Researcher: This site on a NUDIX hydrolase from Vagococcus mixes greasy methionine and leucine side chains with charged groups and exposed loop backbone. How does a nanobody cover the former while satisfying the latter?

The target is: MLDIYNDKREKTGRFFSRGQQLGAGDYQLAASVALINDRSQCLLTRRHPMKKMGLMWELPGGAVELAETSQRAAIREIQEEVGYLITQPLGLLGTTRYDELALLTDVFIHYTEVELETLVLQQDEVVEARCCSFDLIAQMNEAGQVTPFDWLACQMVKEHLKDRAFSQK

The starting nanobody is: EVQLVESGGGVVQPGGSLRLSCVASRIDIKFSVMAWYRQTPGNQRDWLATIFRLGDTFYADSVKGRFTVSRDNAKNTVYLQMNSLRPEDTALYYCRDLIRGYWGQGTLVTVSS

Folding the sequences together gives this model.
Amino acid sequence: MLDIYNDKREKTGRFFSRGQQLGAGDYQLAASVALINDRSQCLLTRRHPMKKMGLMWELPGGAVELAETSQRAAIREIQEEVGYLITQPLGLLGTTRYDELALLTDVFIHYTEVELETLVLQQDEVVEARCCSFDLIAQMNEAGQVTPFDWLACQMVKEHLKDRAFSQK
Amino acid sequence: EVQLVESGGGVVQPGGSLRLSCVASRIDIKFSVMAWYRQTPGNQRDWLATIFRLGDTFYADSVKGRFTVSRDNAKNTVYLQMNSLRPEDTALYYCRDLIRGYWGQGTLVTVSS
Repeated sequence: MLDIYNDKREKTGRFFSRGQQLGAGDYQLAASVALINDRSQCLLTRRHPMKKMGLMWELPGGAVELAETSQRAAIREIQEEVGYLITQPLGLLGTTRYDELALLTDVFIHYTEVELETLVLQQDEVVEARCCSFDLIAQMNEAGQVTPFDWLACQMVKEHLKDRAFSQK
Repeated sequence: EVQLVESGGGVVQPGGSLRLSCVASRIDIKFSVMAWYRQTPGNQRDWLATIFRLGDTFYADSVKGRFTVSRDNAKNTVYLQMNSLRPEDTALYYCRDLIRGYWGQGTLVTVSS
């Protein structure tokens, strides 16, 4: 069972089962983490083809479970999916909303250098991982290869990085 | 509401060919990513092929070189061309809209001598 959220990212007190379709105004909450290196590249993971949206690229992340904060979910999911351990608090950038999938996503950022060869990809969940520039992410999205909800999250991250660079002039 | 209707299944001899169709209604596949799966009795569904919006395709190793996925956006239809069929290809074949997760009802392919 998972919490149902409203369009303001507030728990409604109602619950749903994984895979159940939600009605208008009801949302599932997920968390995604942008791991950003010094070259402003973002780690993406490729979904196993048996999963919903198989072979699409996304930020590491997943559903926020009962009695779990979105930050805990983000840390848990990245450890599970790619074997990367986060030991410090994550920066929350904000929340995106993708109505067609009834999905709210808390978007976190973490600045780090990821060595792809050290990752341990979760069998049956992740088939590939890649550090991508935002230009490459946009090309992948134009081809339909990025999940729509994490395309929104990537746009939020890109705007954040643009603002940060401007402020450091 | 959203419907995916597969057709083109049937009985064929080993080495034969079939072309499956999946017609969508109430969604525009031009904006979606489509895939084919199959299922034998008592087993989980197996992924076969995916076609992305701009035509990039990916295949499971078991069917690579024998099956070809394609799309006709004007007809809102996805195809699976199956060549060099083998008895182990006998299964119920499903198409799927990957963005929203909808499944078709399936079409039966039987490969037997």

Modeller: Initially, its framework Y37 and W47 lie around target P49, CDR2 spans target L55 and N141 to Q145, and V33 and I99 meet target M56. Numbering is sequential along each chain, not by an antibody scheme. All structures and outcomes here are computed, with each effect inferred by comparing predicted interfaces, and nothing is measured. Each variant is judged against the template, the best design so far.

Researcher: Binder R100, in CDR3, only grazes target K52 and E100. What does R100W do?

Modeller: Predicted affinity is far lower, and the complex has no reliable placement. The bulky indole may not fit, though there are no contacts to confirm that.

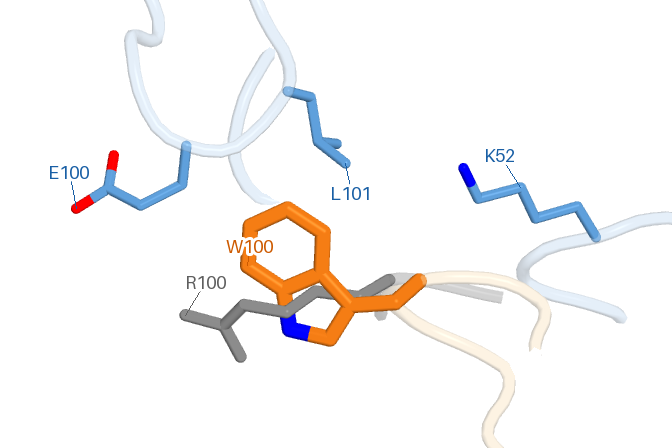
R100W near target K52, E100 and L101, with the old side chain gray, the new one orange and target residues blue. Only one of the repeated predictions is pictured each time, with dashes for its possible hydrogen bonds; the discussion ignores those that don't recur across predictions.

Researcher: And L98F? That CDR3 leucine lightly brushes target K52, M53, G54 and M56.

Modeller: It ranks far lower, with no dependable binding geometry. A rigid ring may crowd this stretch of the target.

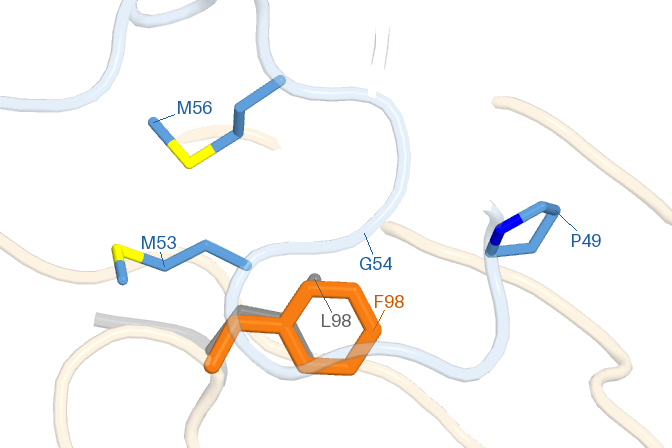
L98F beside target P49, M53, G54 and M56.

Researcher: In CDR1, V33 rests against target M56. What about V33P?

Modeller: The variant is far superior by the score and becomes the template. Proline keeps the M56 contact. Binder F52 trades target G144 for M56, and binder I99 reaches target M53. Proline restricts the backbone, so it may hold CDR1 in a shape that gathers nonpolar side chains around the methionine.

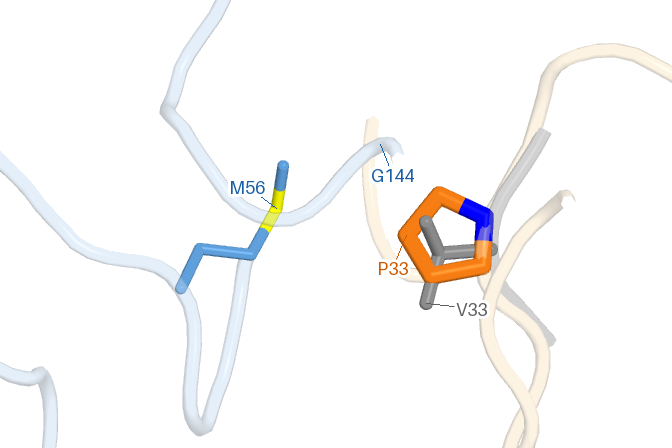
V33P with target M56 and G144.

Researcher: In CDR2, L54 lies against target E142 and A143, and D56 hydrogen-bonds to target Q145. What happens with L54S and D56T together?

Modeller: The pair is computed to be strongly unfavorable. Serine retains only A143, threonine just skims Q145, and binder F52 leaves target M56. Lost nonpolar coverage and the lost bond could both contribute, but the swaps aren't separated.

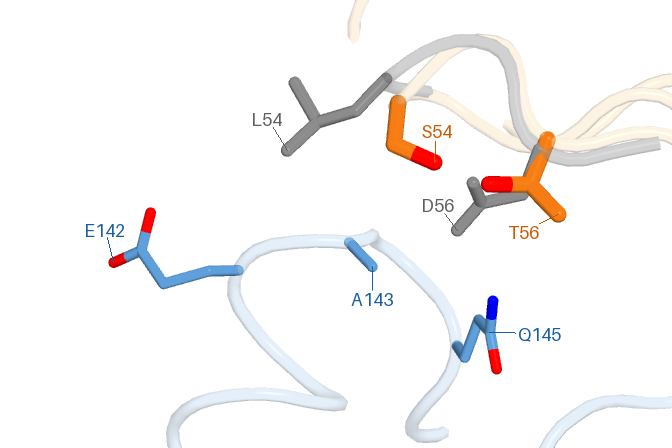
L54S and D56T facing target E142, A143 and Q145.

Researcher: Binder F52, also in CDR2, contacts target L55, M56 and Q145. How does F52D fare?

Modeller: It ranks far below the template, and the nanobody's position becomes uncertain. Replacing a broad nonpolar ring with a small charged group probably leaves the leucine and methionine poorly covered.

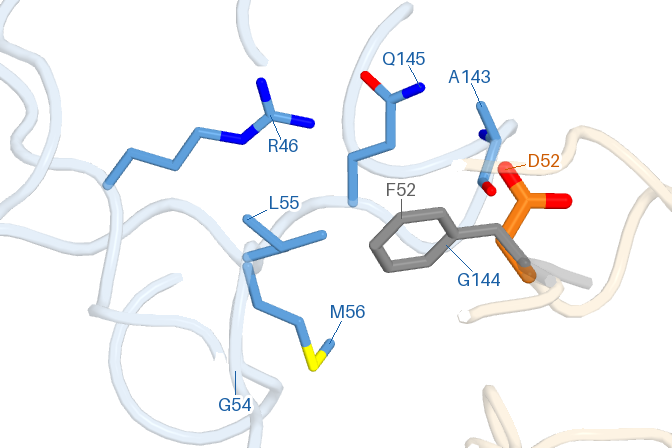
F52D near target L55, M56 and Q145.

Researcher: Suppose F52I comes with F58L. Binder F52 has those same three partners, and F58 sits against target R46 and L55.

Modeller: Predicted affinity drops sharply, and no trustworthy complex emerges. Both replacements are hydrophobic, which suggests that size or flatness matters at one or both positions.

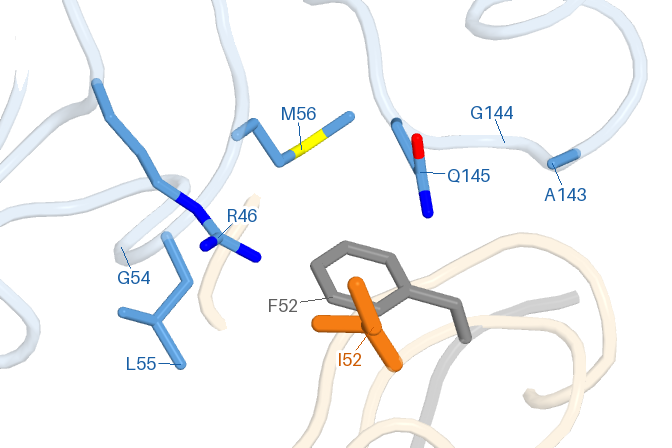
F52I near target R46, L55, M56 and Q145.

Researcher: What about D56N alone, at the aspartate bonded to target Q145?

Modeller: The ranking is essentially unchanged, so the template stays. Asparagine makes only faint contact with target A143 and Q145. Apparently neither the charge nor that hydrogen bond is essential when a similarly shaped side chain takes over.

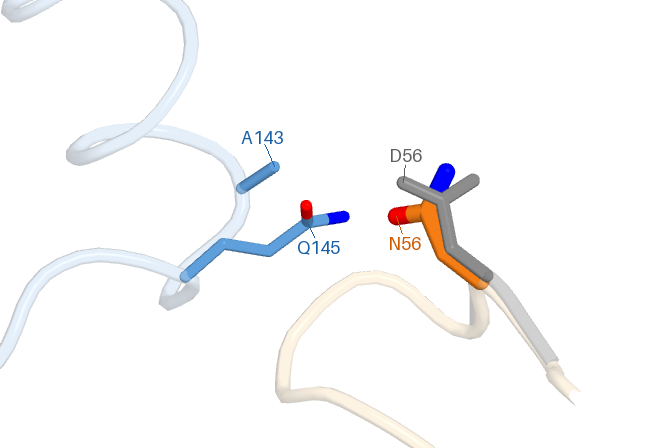
D56N beside target A143 and Q145.

Researcher: Take F52Y with R53S. Binder F52 covers target L55, M56 and Q145, while R53 hydrogen-bonds to the backbone of target N141 and E142 and touches G144.

Modeller: That variant is far inferior by the score and has no well-defined placement. The added hydroxyl might fit poorly, or serine might be too short to replace arginine. Either could be responsible.

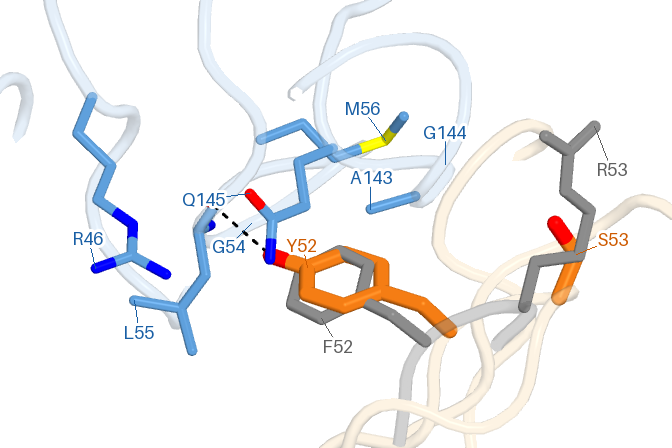
F52Y and R53S near target L55, M56, A143, G144 and Q145.

Researcher: And F58A, at the CDR2 ring lying against target R46 and L55?

Modeller: Predicted affinity is lower. Alanine hardly reaches L55 and loses R46, while binder F52 slips off target M56. The ring probably both covers target surface and supports the neighboring phenylalanine.

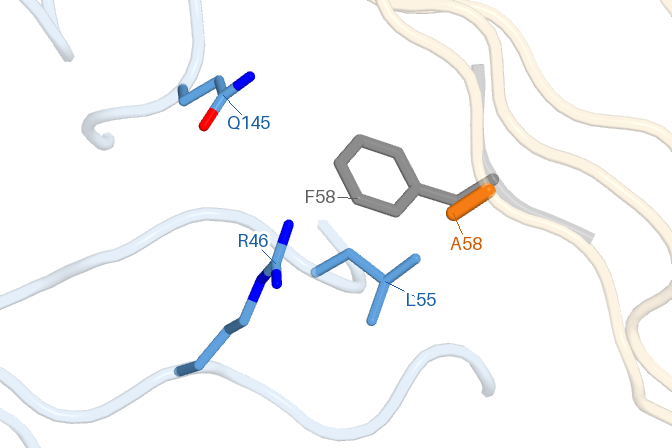
F58A with target R46, L55 and Q145.

Researcher: In the current template, binder R100 forms a salt bridge with target E100. What does R100F give?

Modeller: It ranks higher and is carried forward. Phenylalanine settles against target E100 and L101, although binder I99 loses target M53. An exposed salt bridge often gains little over hydration, so covering the leucine may be worth more. Given the tryptophan result, the space seems to suit a single ring.

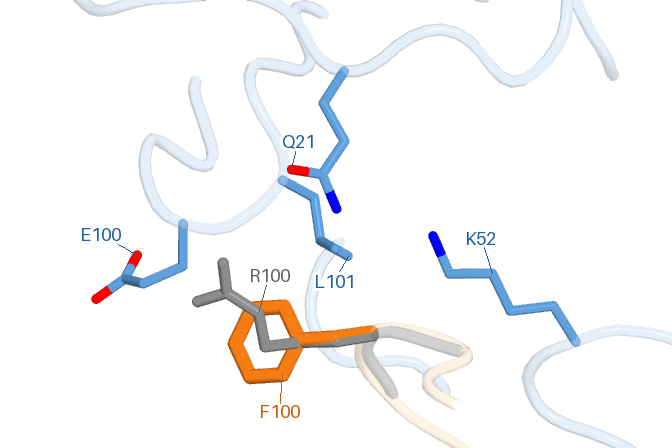
R100F near target Q21, K52, E100 and L101.

Researcher: Consider R53K with L98Q. Binder R53 bonds to the backbone of target N141 and E142, and L98 shares a backbone-to-backbone hydrogen bond with target M53.

Modeller: Together they are computed to be favorable, making this the new template. Lysine gives up arginine's bonds and lies along target A143 and G144. Glutamine keeps the M53 bond and adds one to the backbone of target G54, while binder R96 gains contact with target K52. A flexible polar side chain may suit that exposed backbone better than leucine or phenylalanine, but neither swap can take the credit alone.

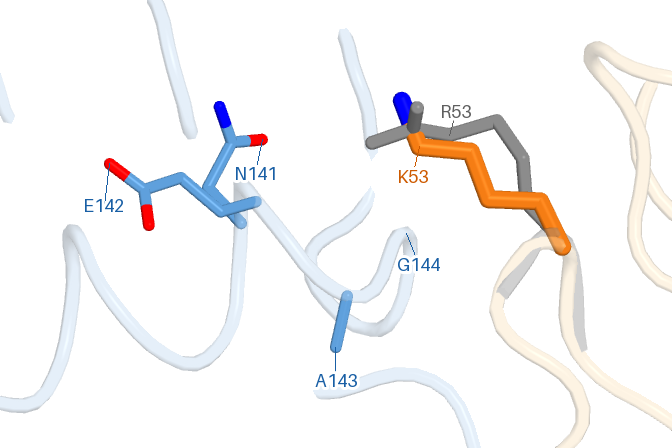
R53K alongside target N141, E142, A143 and G144.

Researcher: Binder T50 in CDR2 is in slight contact with target L55, as is binder G101 in CDR3 with target K52. What about T50M plus G101L?

Modeller: This one ranks far lower. The methionine meets target G54, the leucine meets target K52, and binder K53 bonds to the backbone of target E142. However, binder Y37 loses its bond to the backbone of target P49, Q98 loses its backbone pairing with target M53, and R96 leaves target K52. The added bulk may push the target loop out of register.

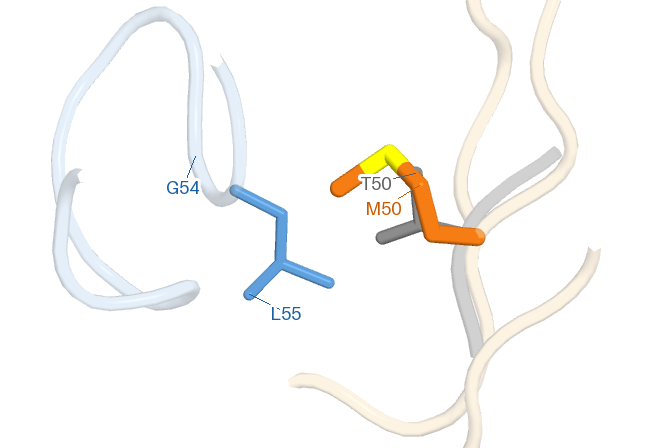
T50M beside target G54 and L55.

Researcher: How about F52S with Y102F? Binder F52 still contacts target L55, M56 and Q145, and CDR3's Y102 brushes target Q21.

Modeller: The computed effect is very unfavorable. Serine holds no lasting target contact, while F102 still brushes Q21. Binder I99 regains target M53, but P33 loses target M56, and K53 loses target A143 and G144. The missing ring is the likelier cause, though it isn't isolated here.

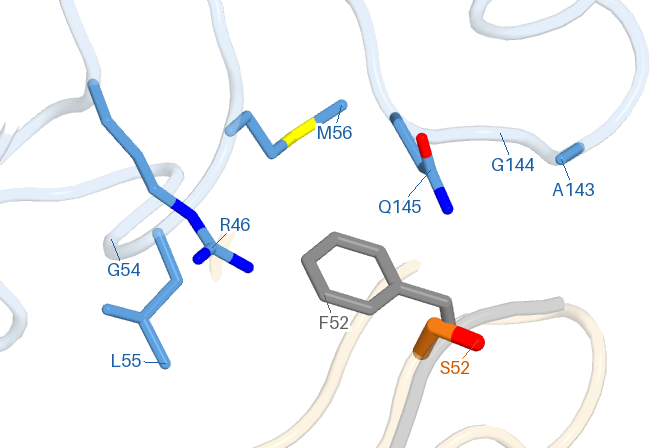
F52S near target L55, M56, A143, G144 and Q145.

Researcher: And F52Y with G101Q, changing that same ring and the glycine that grazes target K52?

Modeller: By the score, it is far inferior. Tyrosine hydrogen-bonds to target R46 and the L55 backbone and touches L55 and Q145, but no longer M56. Glutamine contacts target K52, which binder R96 loses. The hydroxyl may draw the ring away from the methionine, or the glutamine may displace R96, as leucine may have done.

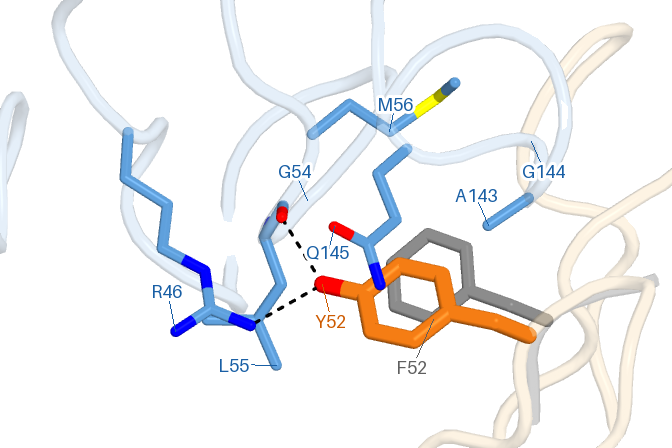
F52Y with target R46, L55, M56 and Q145.

Researcher: What does F52V do on its own, in place of the ring against target L55, M56 and Q145?

Modeller: It falls far down the ranking, with no credible arrangement of the complex. Valine is nonpolar but probably too short to span those residues.

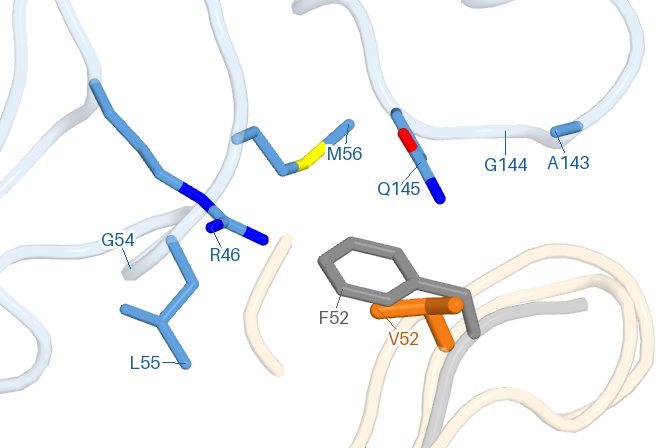
F52V near target L55, M56 and Q145.

Researcher: F52H puts a different ring against those three residues. How does it compare?

Modeller: Predicted affinity is much lower. Histidine keeps target L55 and M56 and bonds to the G54 backbone, but loses Q145. Binder W47 gains target M50, and Q98 gains a bond to the backbone of target M53. Yet binder P33 leaves target M56, and K53 leaves target A143 and G144. The smaller, polar ring seems unable to hold both sides of the site together.

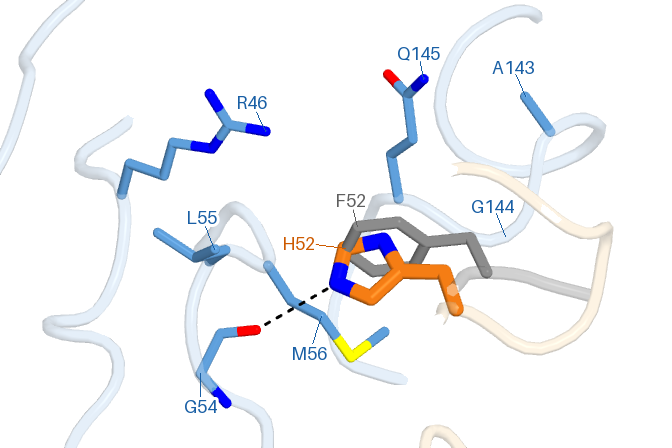
F52H with target G54, L55, M56 and Q145.

Researcher: And F52L, with leucine facing the same three partners?

Modeller: It ranks far lower. Leucine retains only target Q145. Binder Q98 again gains a bond to the backbone of target M53, while P33 and K53 lose the same contacts as with histidine. Hydrophobicity without the ring's breadth appears insufficient.

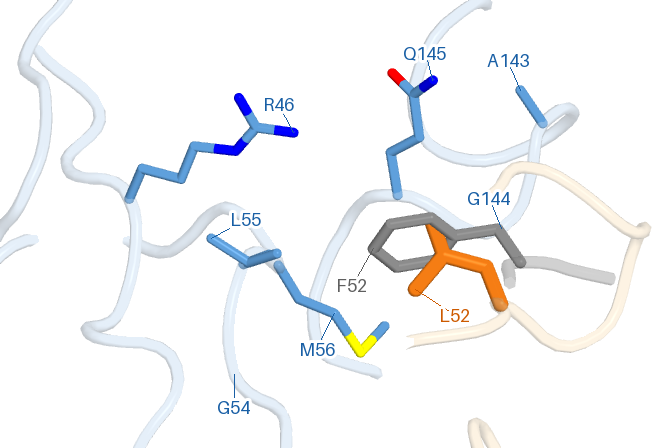
F52L near target L55, M56 and Q145.

Researcher: Which design comes out best overall?

Modeller: The one carrying V33P, R53K, L98Q and R100F. It ranks far higher than the start, and its interface is predicted with confidence.

Its sequence is: EVQLVESGGGVVQPGGSLRLSCVASRIDIKFSPMAWYRQTPGNQRDWLATIFKLGDTFYADSVKGRFTVSRDNAKNTVYLQMNSLRPEDTALYYCRDQIFGYWGQGTLVTVSS

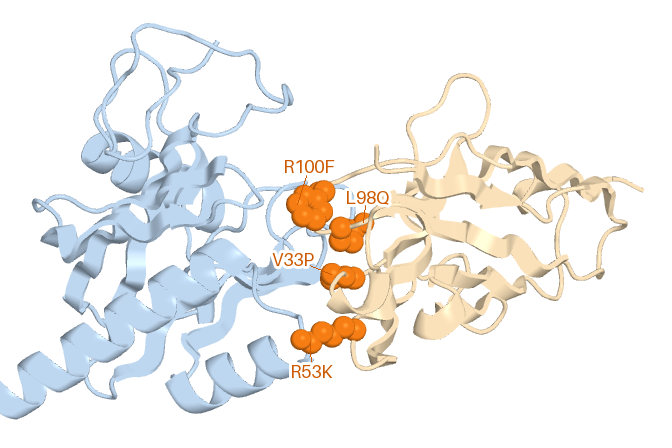
The final complex, with the target pale blue, the binder pale orange and side chains that differ from the start as orange spheres.

Researcher: So what does this target want from a binder?

Modeller: The predictions favor a nonpolar core around target L55 and M56, built from binder P33, W47, F52, F58 and I99. Phenylalanine looks especially important at binder position 52, where every variant with a replacement ranks far lower. They also favor a ring at binder 58, and phenylalanine at binder 100 against target E100 and L101.

Around that core, the favored design hydrogen-bonds to the target's loop backbone, with Y37 reaching P49, R96 reaching M50, and Q98 reaching M53 and G54. Binder K53, favored together with Q98, joins L54 at target A143, and binder 56 accepts aspartate or asparagine.

The predictions argue against phenylalanine at binder 98 and tryptophan at 100. Enlarging binder T50 or G101, or shrinking L54, also looks risky, though those swaps appear only in pairs. New hydrogen bonds don't appear to compensate for a disrupted core.